Side-chain changes in a nanobody against a Flammeovirga DUF4168 protein

The starting design was a 116-residue nanobody (VHH) directed at a DUF4168 domain-containing protein from Flammeovirga. Every structure and outcome described here was predicted by a model, and none came from an experiment.

Target sequence: MKKYFIILFAVLTTLTAFGQQKKNGKQKKSAFFATEFAQEFSLSKEVETKVYEIKLSQMDEAQVVFKAKKSNEITPEEAKAQLKVINKKYSKMILIESKVNQKEYYAFVKELQPKMKEVK

Starting binder: QVQLQESGGGLVQAGGSLRLSCVASGRGSSILSVVWFRQAPGKERKFVAAIHDGVTGYAESVKGRFTISRDNAKNTVHLQMNSLKPEDTAVYYCHSIIRRNRGLYWGKGTQVTVSS

Predicted structure:
Amino acid sequence: MKKYFIILFAVLTTLTAFGQQKKNGKQKKSAFFATEFAQEFSLSKEVETKVYEIKLSQMDEAQVVFKAKKSNEITPEEAKAQLKVINKKYSKMILIESKVNQKEYYAFVKELQPKMKEVK
Amino acid sequence: QVQLQESGGGLVQAGGSLRLSCVASGRGSSILSVVWFRQAPGKERKFVAAIHDGVTGYAESVKGRFTISRDNAKNTVHLQMNSLKPEDTAVYYCHSIIRRNRGLYWGKGTQVTVSS
């Protein structure tokens, strides 16, 4: 009985681990942002989920610009301009969904930025 | 195959107006965002104006004179340029992100010449 219990526990743990999908880098950064944001402002899980989706979309669009910059198809100034309008649009969407104060939101984003760079 | 074209440039007197268009055509070519840049002879490209789903931004040198807008029915973004000055003389380029494939596209530009 102890042998089968240990084996069964290891199998269940292994099956649970194999059943989880590994997130890509954009998914990891978006989840980190949404979780930290919801904790900071005491937001519901429903709002956290919507913020995750918004952030993931923002990162998908930003990736297009980063790739073009890396390949020298656009200059750093051109990339900055594209990223600025992308970021402005998605920040407005997050503010609408979360109803967080705009000044506090941008302060949060600035403070979170170093931690976001470390998420891989 | 997505194609992007700027149009509406020309010669205009100082104080006059022009309306530029950035049109995307081809299958799946719905415009997501447009950023306008301009390049004067011998100068680097400089940001002018941008629009993404109704959210706009402008370079300080054009605020109050230029208006960017989107016509969803025609898959077109317009840049209305009023109170034009000789220093607005440049080739104007639009850079567009297409909604379906998130690709970045641009055309060959359109010349704007403002005479004094």

Residues are numbered sequentially along each chain, not by an antibody scheme. The binder sat against a mostly helical site. Its CDR2 lay over the target's Val85, Ile86, Lys88 and Lys89, while CDR1 reached the target's Glu61 and Gln82, and CDR3 met its Ile74, Glu78 and Gln82. The framework also took part, with Phe37 and Phe47 against target Ala81 and Arg45 in a salt bridge with target Glu78. Each candidate was made from, and compared with, the best design so far, called the reference.

1. The first candidate, I51W, changed a CDR2 isoleucine that only grazed target Val85. Predicted affinity stayed about the same, and the starting design remained the reference. The tryptophan found no lasting contact, so its extra bulk apparently added nothing to the interface.

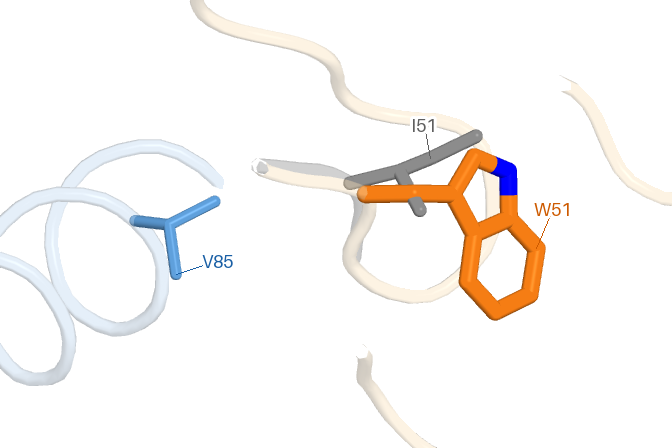
I51W near target Val85, with the old side chain in gray, the new one in orange and the target in blue. In every panel, a dashed line is a polar contact in that particular model; the text goes by what most predictions agree on, which may be fewer bonds.

2. V55D replaced a CDR2 valine that rested against target Lys88 and Lys89. The variant was predicted to engage the target less strongly than the reference did, and was dropped. It could not be placed reliably, so no contacts explain the loss. Lysine has a long hydrocarbon stem, which valine may have suited better than a short, charged aspartate.

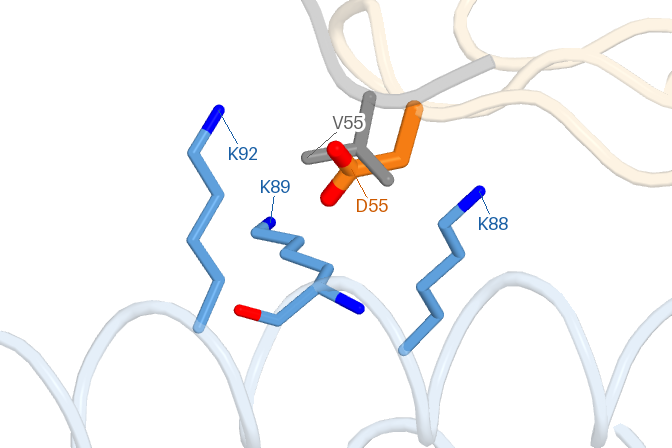
V55D beside target Lys88, Lys89 and Lys92.

3. D53S/G103P/L104F altered CDR2 and CDR3. Binder Asp53 had formed a salt bridge with target Lys89, Gly103 had brushed target Val64, and Leu104 had lain against target Ile74 and Gln82. This candidate underperformed the reference in modelled binding and was set aside. Its position on the target was uncertain, and the lost charge, a stiffer loop or the larger ring could each have been responsible.

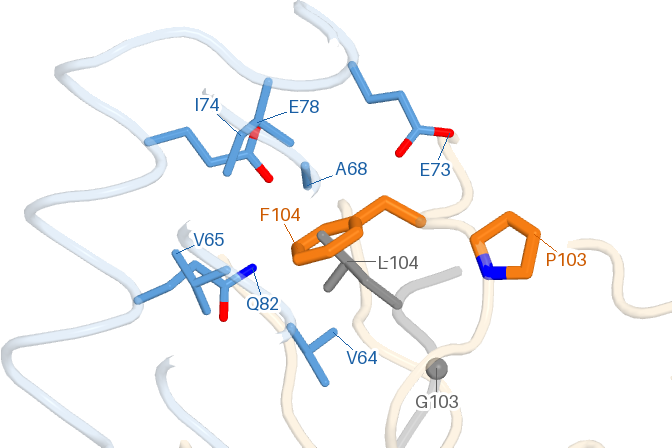
L104F and G103P among target residues including Val64, Ile74 and Gln82.

4. G57E gave a side chain to a CDR2 position that had scarcely reached target Lys88. The predicted effect was a far tighter hold, and the candidate became the reference. Glu57 lay along target Lys84 and Lys88 and formed salt bridges with them. Elsewhere, binder Ile97 gained contact with target Glu61, and binder Trp106 with target Glu78. Lysines four residues apart share a face of a helix, so a carboxylate within reach of both probably accounted for much of the gain.

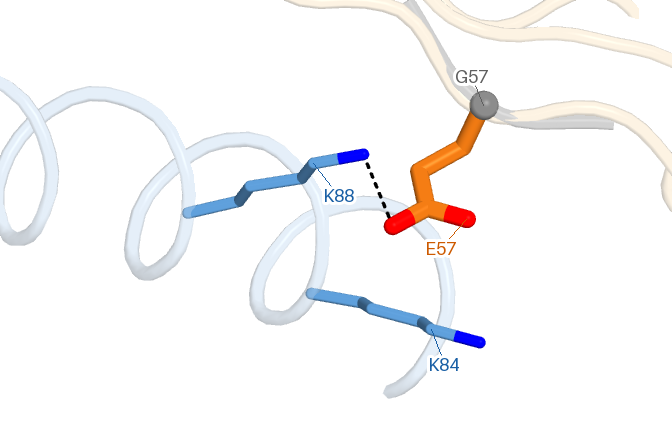
G57E with target Lys84 and Lys88.

5. S30R/R102F/G103A changed Ser30 in CDR1 and Arg102 in CDR3, neither in stable contact with the target, along with Gly103, which skimmed target Val64. Together they left the computed hold tighter, and all were carried forward. Phe102 settled against target Asp60, Glu61 and Val64, whereas Arg30 found no regular partner and Ala103 still only skimmed the valine. The new aromatic contact was a plausible cause, but no change was tested alone.

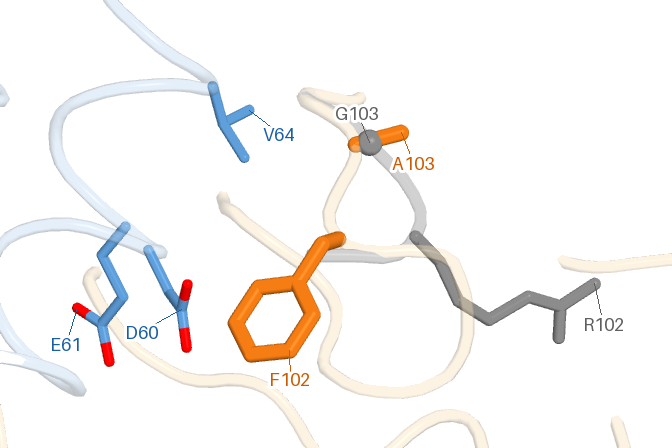
R102F and G103A near target Asp60, Glu61 and Val64.

6. H52A/T56I/F102L came next. Binder His52 had hydrogen-bonded to target Glu61 and leaned on target Ile86 and Lys89, Thr56 had made a backbone hydrogen bond with target Lys88, and Phe102 had covered target Asp60, Glu61 and Val64. Modelled affinity appeared lower than that of the reference, which was kept. Ala52 touched target Val85 and Lys89 without a hydrogen bond, Ile56 hardly met target Lys88, and Leu102 lost target Glu61. Binder Asp53 also lost its salt bridge, and Ile97 traded target Glu61 and Val64 for Ile86. The missing polar links in CDR2 may have been the main cost.

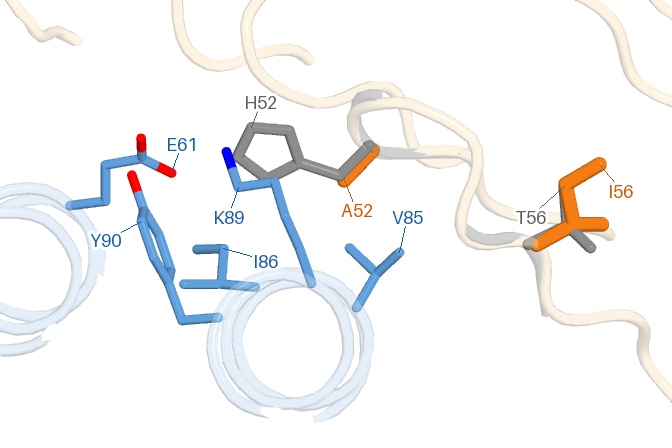
H52A and T56I with target residues including Glu61, Val85, Ile86 and Lys89.

7. L32P/E57Q/S96V touched every CDR. Binder Leu32 had rested on target Glu61, Glu57 had bridged target Lys84 and Lys88, and Ser96 had just reached target Gln82. Predicted affinity went down sharply, and the candidate was discarded. No dependable arrangement of the complex emerged. Removing the charge at position 57 was one likely cause, though proline could also have distorted CDR1, and the effects could not be separated.

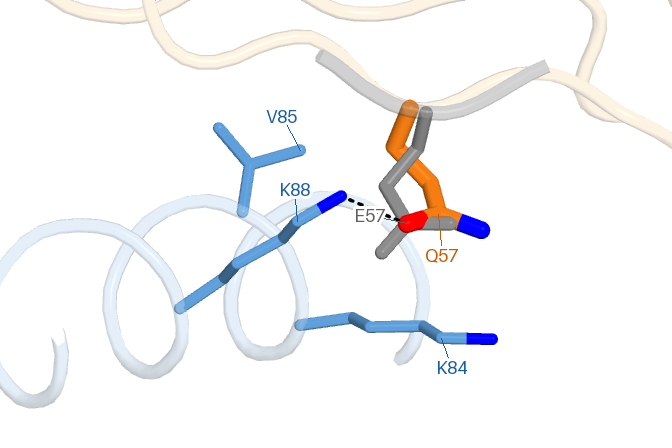
E57Q beside target Lys84, Val85 and Lys88.

8. F102L, now alone, replaced the CDR3 ring lying over target Asp60, Glu61 and Val64. The variant was expected to engage the target about as strongly as the reference, which stayed in place. Leucine kept target Asp60 and Val64, so the ring's contact with Glu61 seemed dispensable. This suggested that the loss in candidate 6 involved H52A, T56I or both.

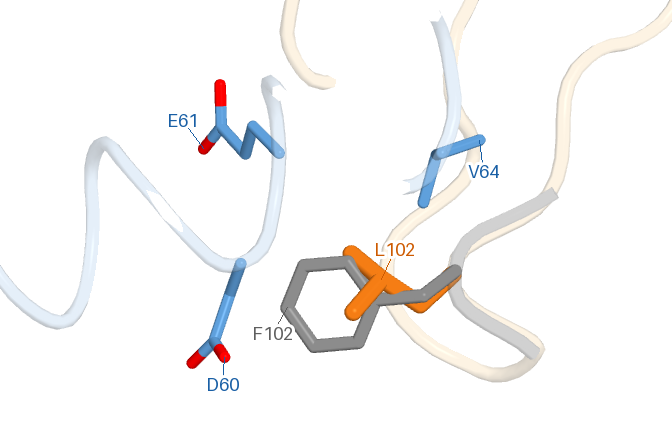
F102L against target Asp60, Glu61 and Val64.

9. E57L exchanged the glutamate that paired with target Lys84 and Lys88 for a nonpolar residue. This binder fell short of the reference in predicted binding, and Glu57 was retained. Leucine still lay against both lysines and also reached target Val85, but it could form no salt bridges. Charge pairing therefore seemed to matter here beyond simply filling the space.

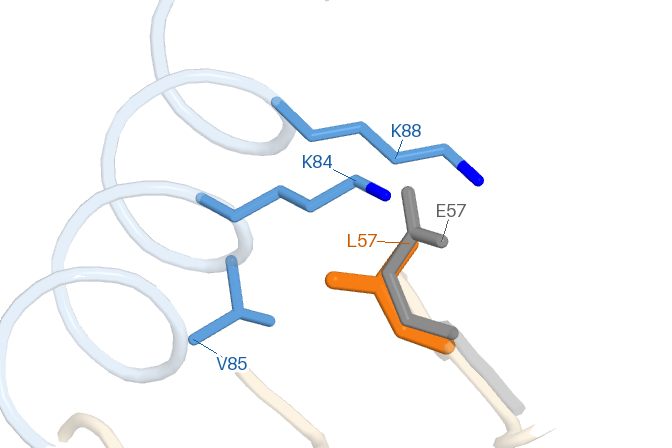
E57L with target Lys84, Val85 and Lys88.

10. I31M changed a CDR1 residue that had no persistent contact with the target. The computed effect was a tighter hold, and this candidate became the reference. Methionine had no such contact either, so the contacts did not explain the gain. An indirect effect on the shape of the loop was possible.

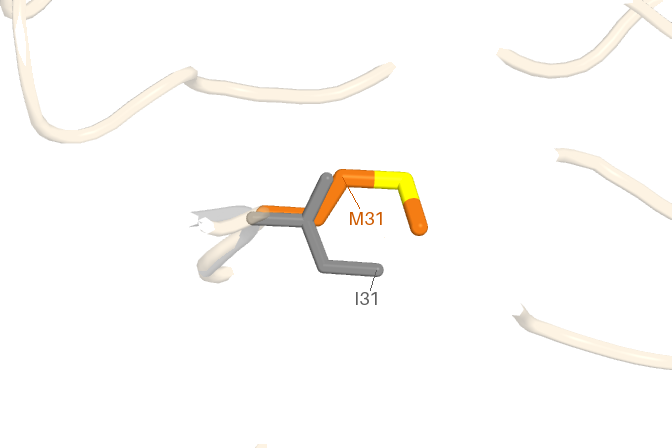
I31M, with no target residue close enough to be drawn.

11. V35H replaced a CDR1 valine nestled against target Ala81 and Gln82. It left the modelled hold far looser and was rejected. Histidine met target Gln82 and Val85, while binder Ser33 lost both its hydrogen bond to target Gln82 and its contact with target Ile86. Binder Phe37 also came away from target Ala81. The larger, more polar ring probably disturbed a closely fitted patch.

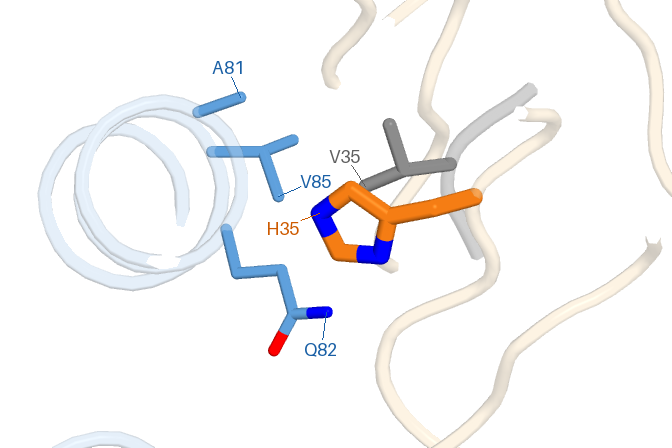
V35H among target Ala81, Gln82 and Val85.

12. F102H put a different ring where phenylalanine had met target Asp60, Glu61 and Val64. Predicted affinity seemed about equal to that of the reference, which was unchanged. Like leucine, histidine kept target Asp60 and Val64, suggesting that this position tolerated some polarity.

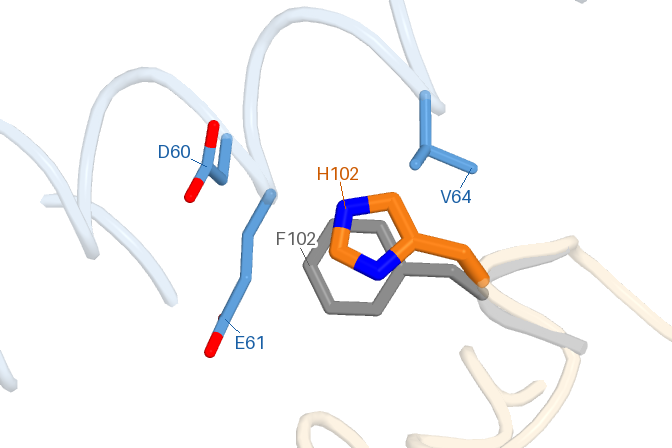
F102H near target Asp60, Glu61 and Val64.

13. L32V/I51R/D53E changed the binder's Leu32, which lay on target Glu61, its Ile51, which grazed target Val85, and its Asp53, which paired with target Lys89. Predicted affinity went down, and none of the changes was kept. Glu53 preserved the salt bridge and Arg51 remained marginal, but Val32 scarcely reached target Glu61. Binder His52 gained target Val85, while binder Ser33 lost target Ile86. A poorer CDR1 fit was a reasonable inference, although the other changes could have contributed.

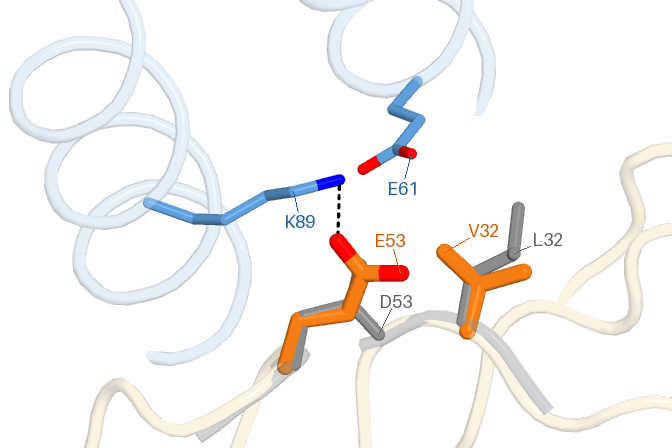
D53E and L32V with target Glu61 and Lys89.

14. F102L returned, this time in the reference carrying Met31, where the ring still touched target Asp60, Glu61 and Val64. In the model it engaged the target about as strongly as the reference did, and Phe102 stayed. Leucine again held target Asp60 and Val64. Binder Val55 gained target Lys92 and binder Asp53 fitted less closely against target Lys89, apparently with little net effect.

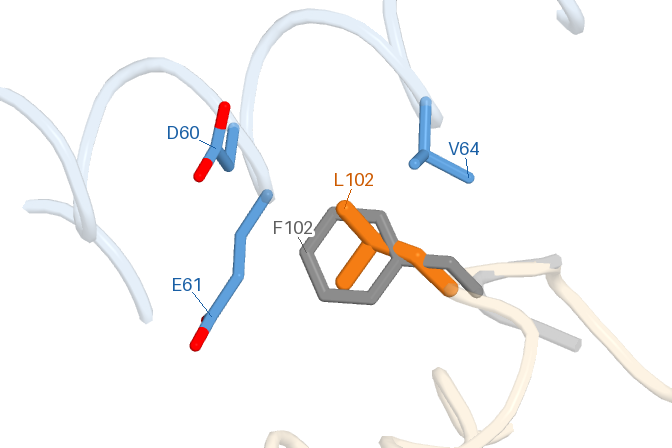
F102L beside target Asp60, Glu61 and Val64.

15. L32F/S33D/L104R altered CDR1 and CDR3. Binder Leu32 had contacted target Glu61, Ser33 had hydrogen-bonded to target Gln82 and touched target Ile86, and Leu104 had sat against target Val64, Val65 and Gln82. This candidate greatly underperformed the reference in computed binding and was dropped. The model settled on no reliable placement. Burying new charges beside nonpolar target residues may have been costly, but no single change could be blamed.

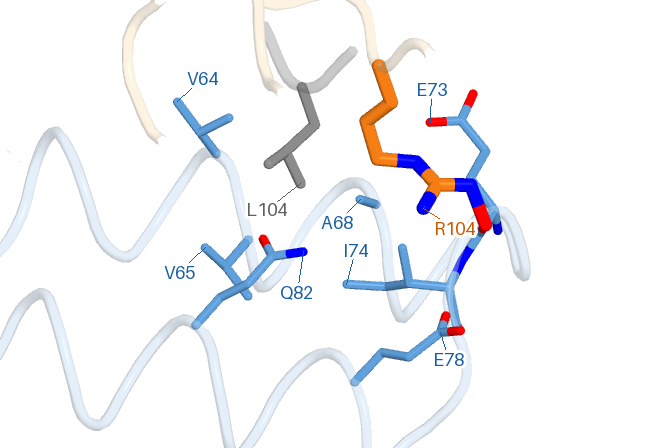
L104R among target residues including Val64, Val65 and Gln82.

16. L104F by itself enlarged the CDR3 leucine next to target Val64, Val65 and Gln82. The expected effect was a looser hold, so Leu104 remained. Phenylalanine kept those neighbours and added target Ala68, but binder Val35 lost target Ala81. The ring may have gained local contact at the expense of the fit nearby.

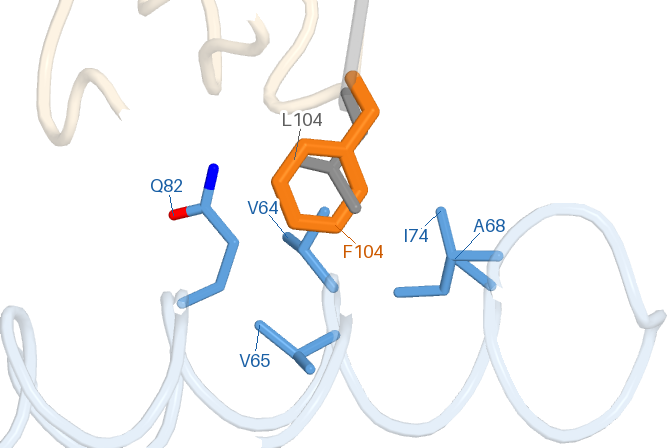
L104F with target Val64, Val65, Ala68, Ile74 and Gln82.

17. I97L/F102V/L104F changed the CDR3 residues gathered around target Val64. Ile97 had also touched target Glu61, Phe102 target Asp60 and Glu61, and Leu104 target Val65 and Gln82. The changes left the predicted hold looser and were not adopted. Leu97 and Phe104 kept the same partners, but Val102 reached only target Val64. In CDR1, Leu32 lost target Glu61 and Ser33 lost target Ile86. L104F had been unfavorable alone and might have sufficed, leaving the role of the others unclear.

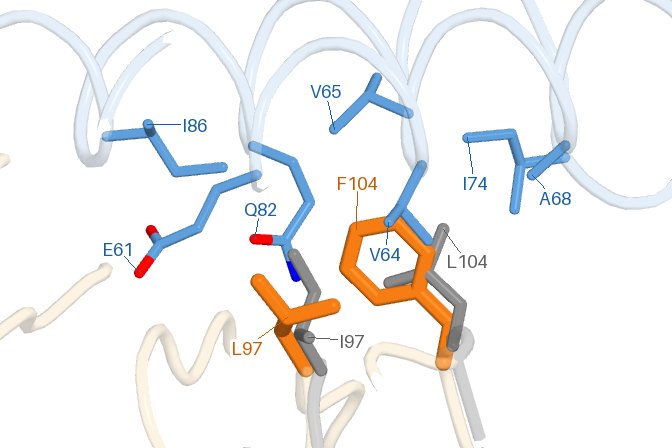
L104F and I97L near target residues including Glu61, Val64, Val65 and Gln82.

18. V35S put a small polar residue in place of the valine against target Ala81 and Gln82. Computed affinity appeared far lower than that of the reference, and valine was retained. Serine made only glancing contact with target Gln82. Binder Phe37 lost target Ala81, His95 lost its backbone hydrogen bond with target Gln82, and Leu104 lost target Val65, though His52 fitted more closely to target Glu61. Taken with V35H, this implied that the position needed both the size and the nonpolar surface of valine.

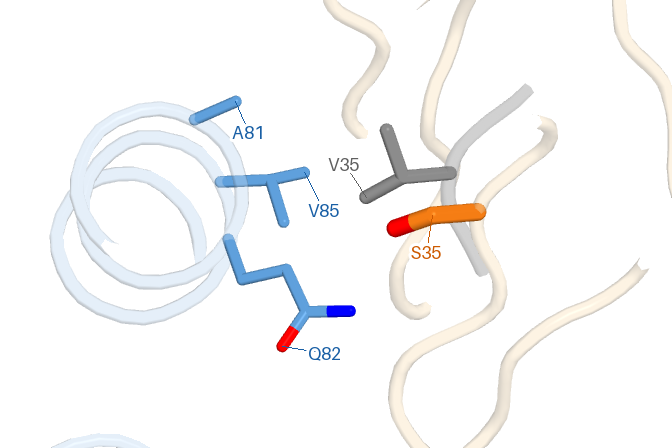
V35S among target Ala81, Gln82 and Val85.

19. E57Y placed an aromatic residue where glutamate had bridged target Lys84 and Lys88. Predicted affinity fell steeply, and the reference stood. Tyrosine lay against target Lys84 and hydrogen-bonded to it, but lost target Lys88. Binder Asp53 lost its salt bridge with target Lys89 and Ser33 its contact with target Ile86, while Leu104 gained target Ile74. As with leucine, the missing charge probably hurt, and the bulky ring may have further unsettled CDR2.

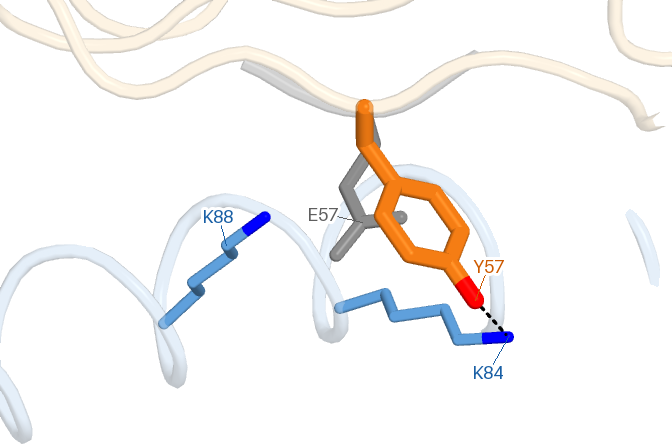
E57Y with target Lys84 and Lys88.

The best design overall was candidate 10, which carried S30R/I31M/G57E/R102F/G103A. Its interface was modelled with confidence, and it was predicted to bind far better than the starting design.

Final binder: QVQLQESGGGLVQAGGSLRLSCVASGRGSRMLSVVWFRQAPGKERKFVAAIHDGVTEYAESVKGRFTISRDNAKNTVHLQMNSLKPEDTAVYYCHSIIRRNFALYWGKGTQVTVSS

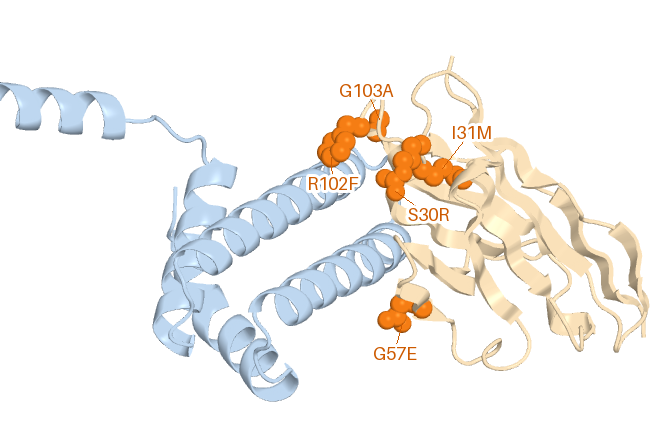
The whole final complex, with the target in pale blue, the binder in pale orange and the side chains that differ from the start as orange spheres.

Against this target, the predictions favored acidic CDR2 side chains placed to meet the lysines: above all binder Glu57 for target Lys84 and Lys88, alongside binder Asp53 for target Lys89. Placement mattered, since valine did better than aspartate at binder position 55. They also favored aliphatic residues of matching size, with binder Val35 against target Ala81 and Gln82, and binder Leu104 against target Val64 and Val65. The binder's Leu32 and its hydrogen-bonding Ser33, His52 and Thr56 seemed worth keeping, although they were changed only in combinations. Binder position 102 accepted phenylalanine, leucine or histidine, and Met31 helped for no visible reason. The changes to avoid in the binder, by these predictions, were an uncharged residue at 57, a polar residue at 35, whether larger or smaller than valine, and a bulky ring at 104.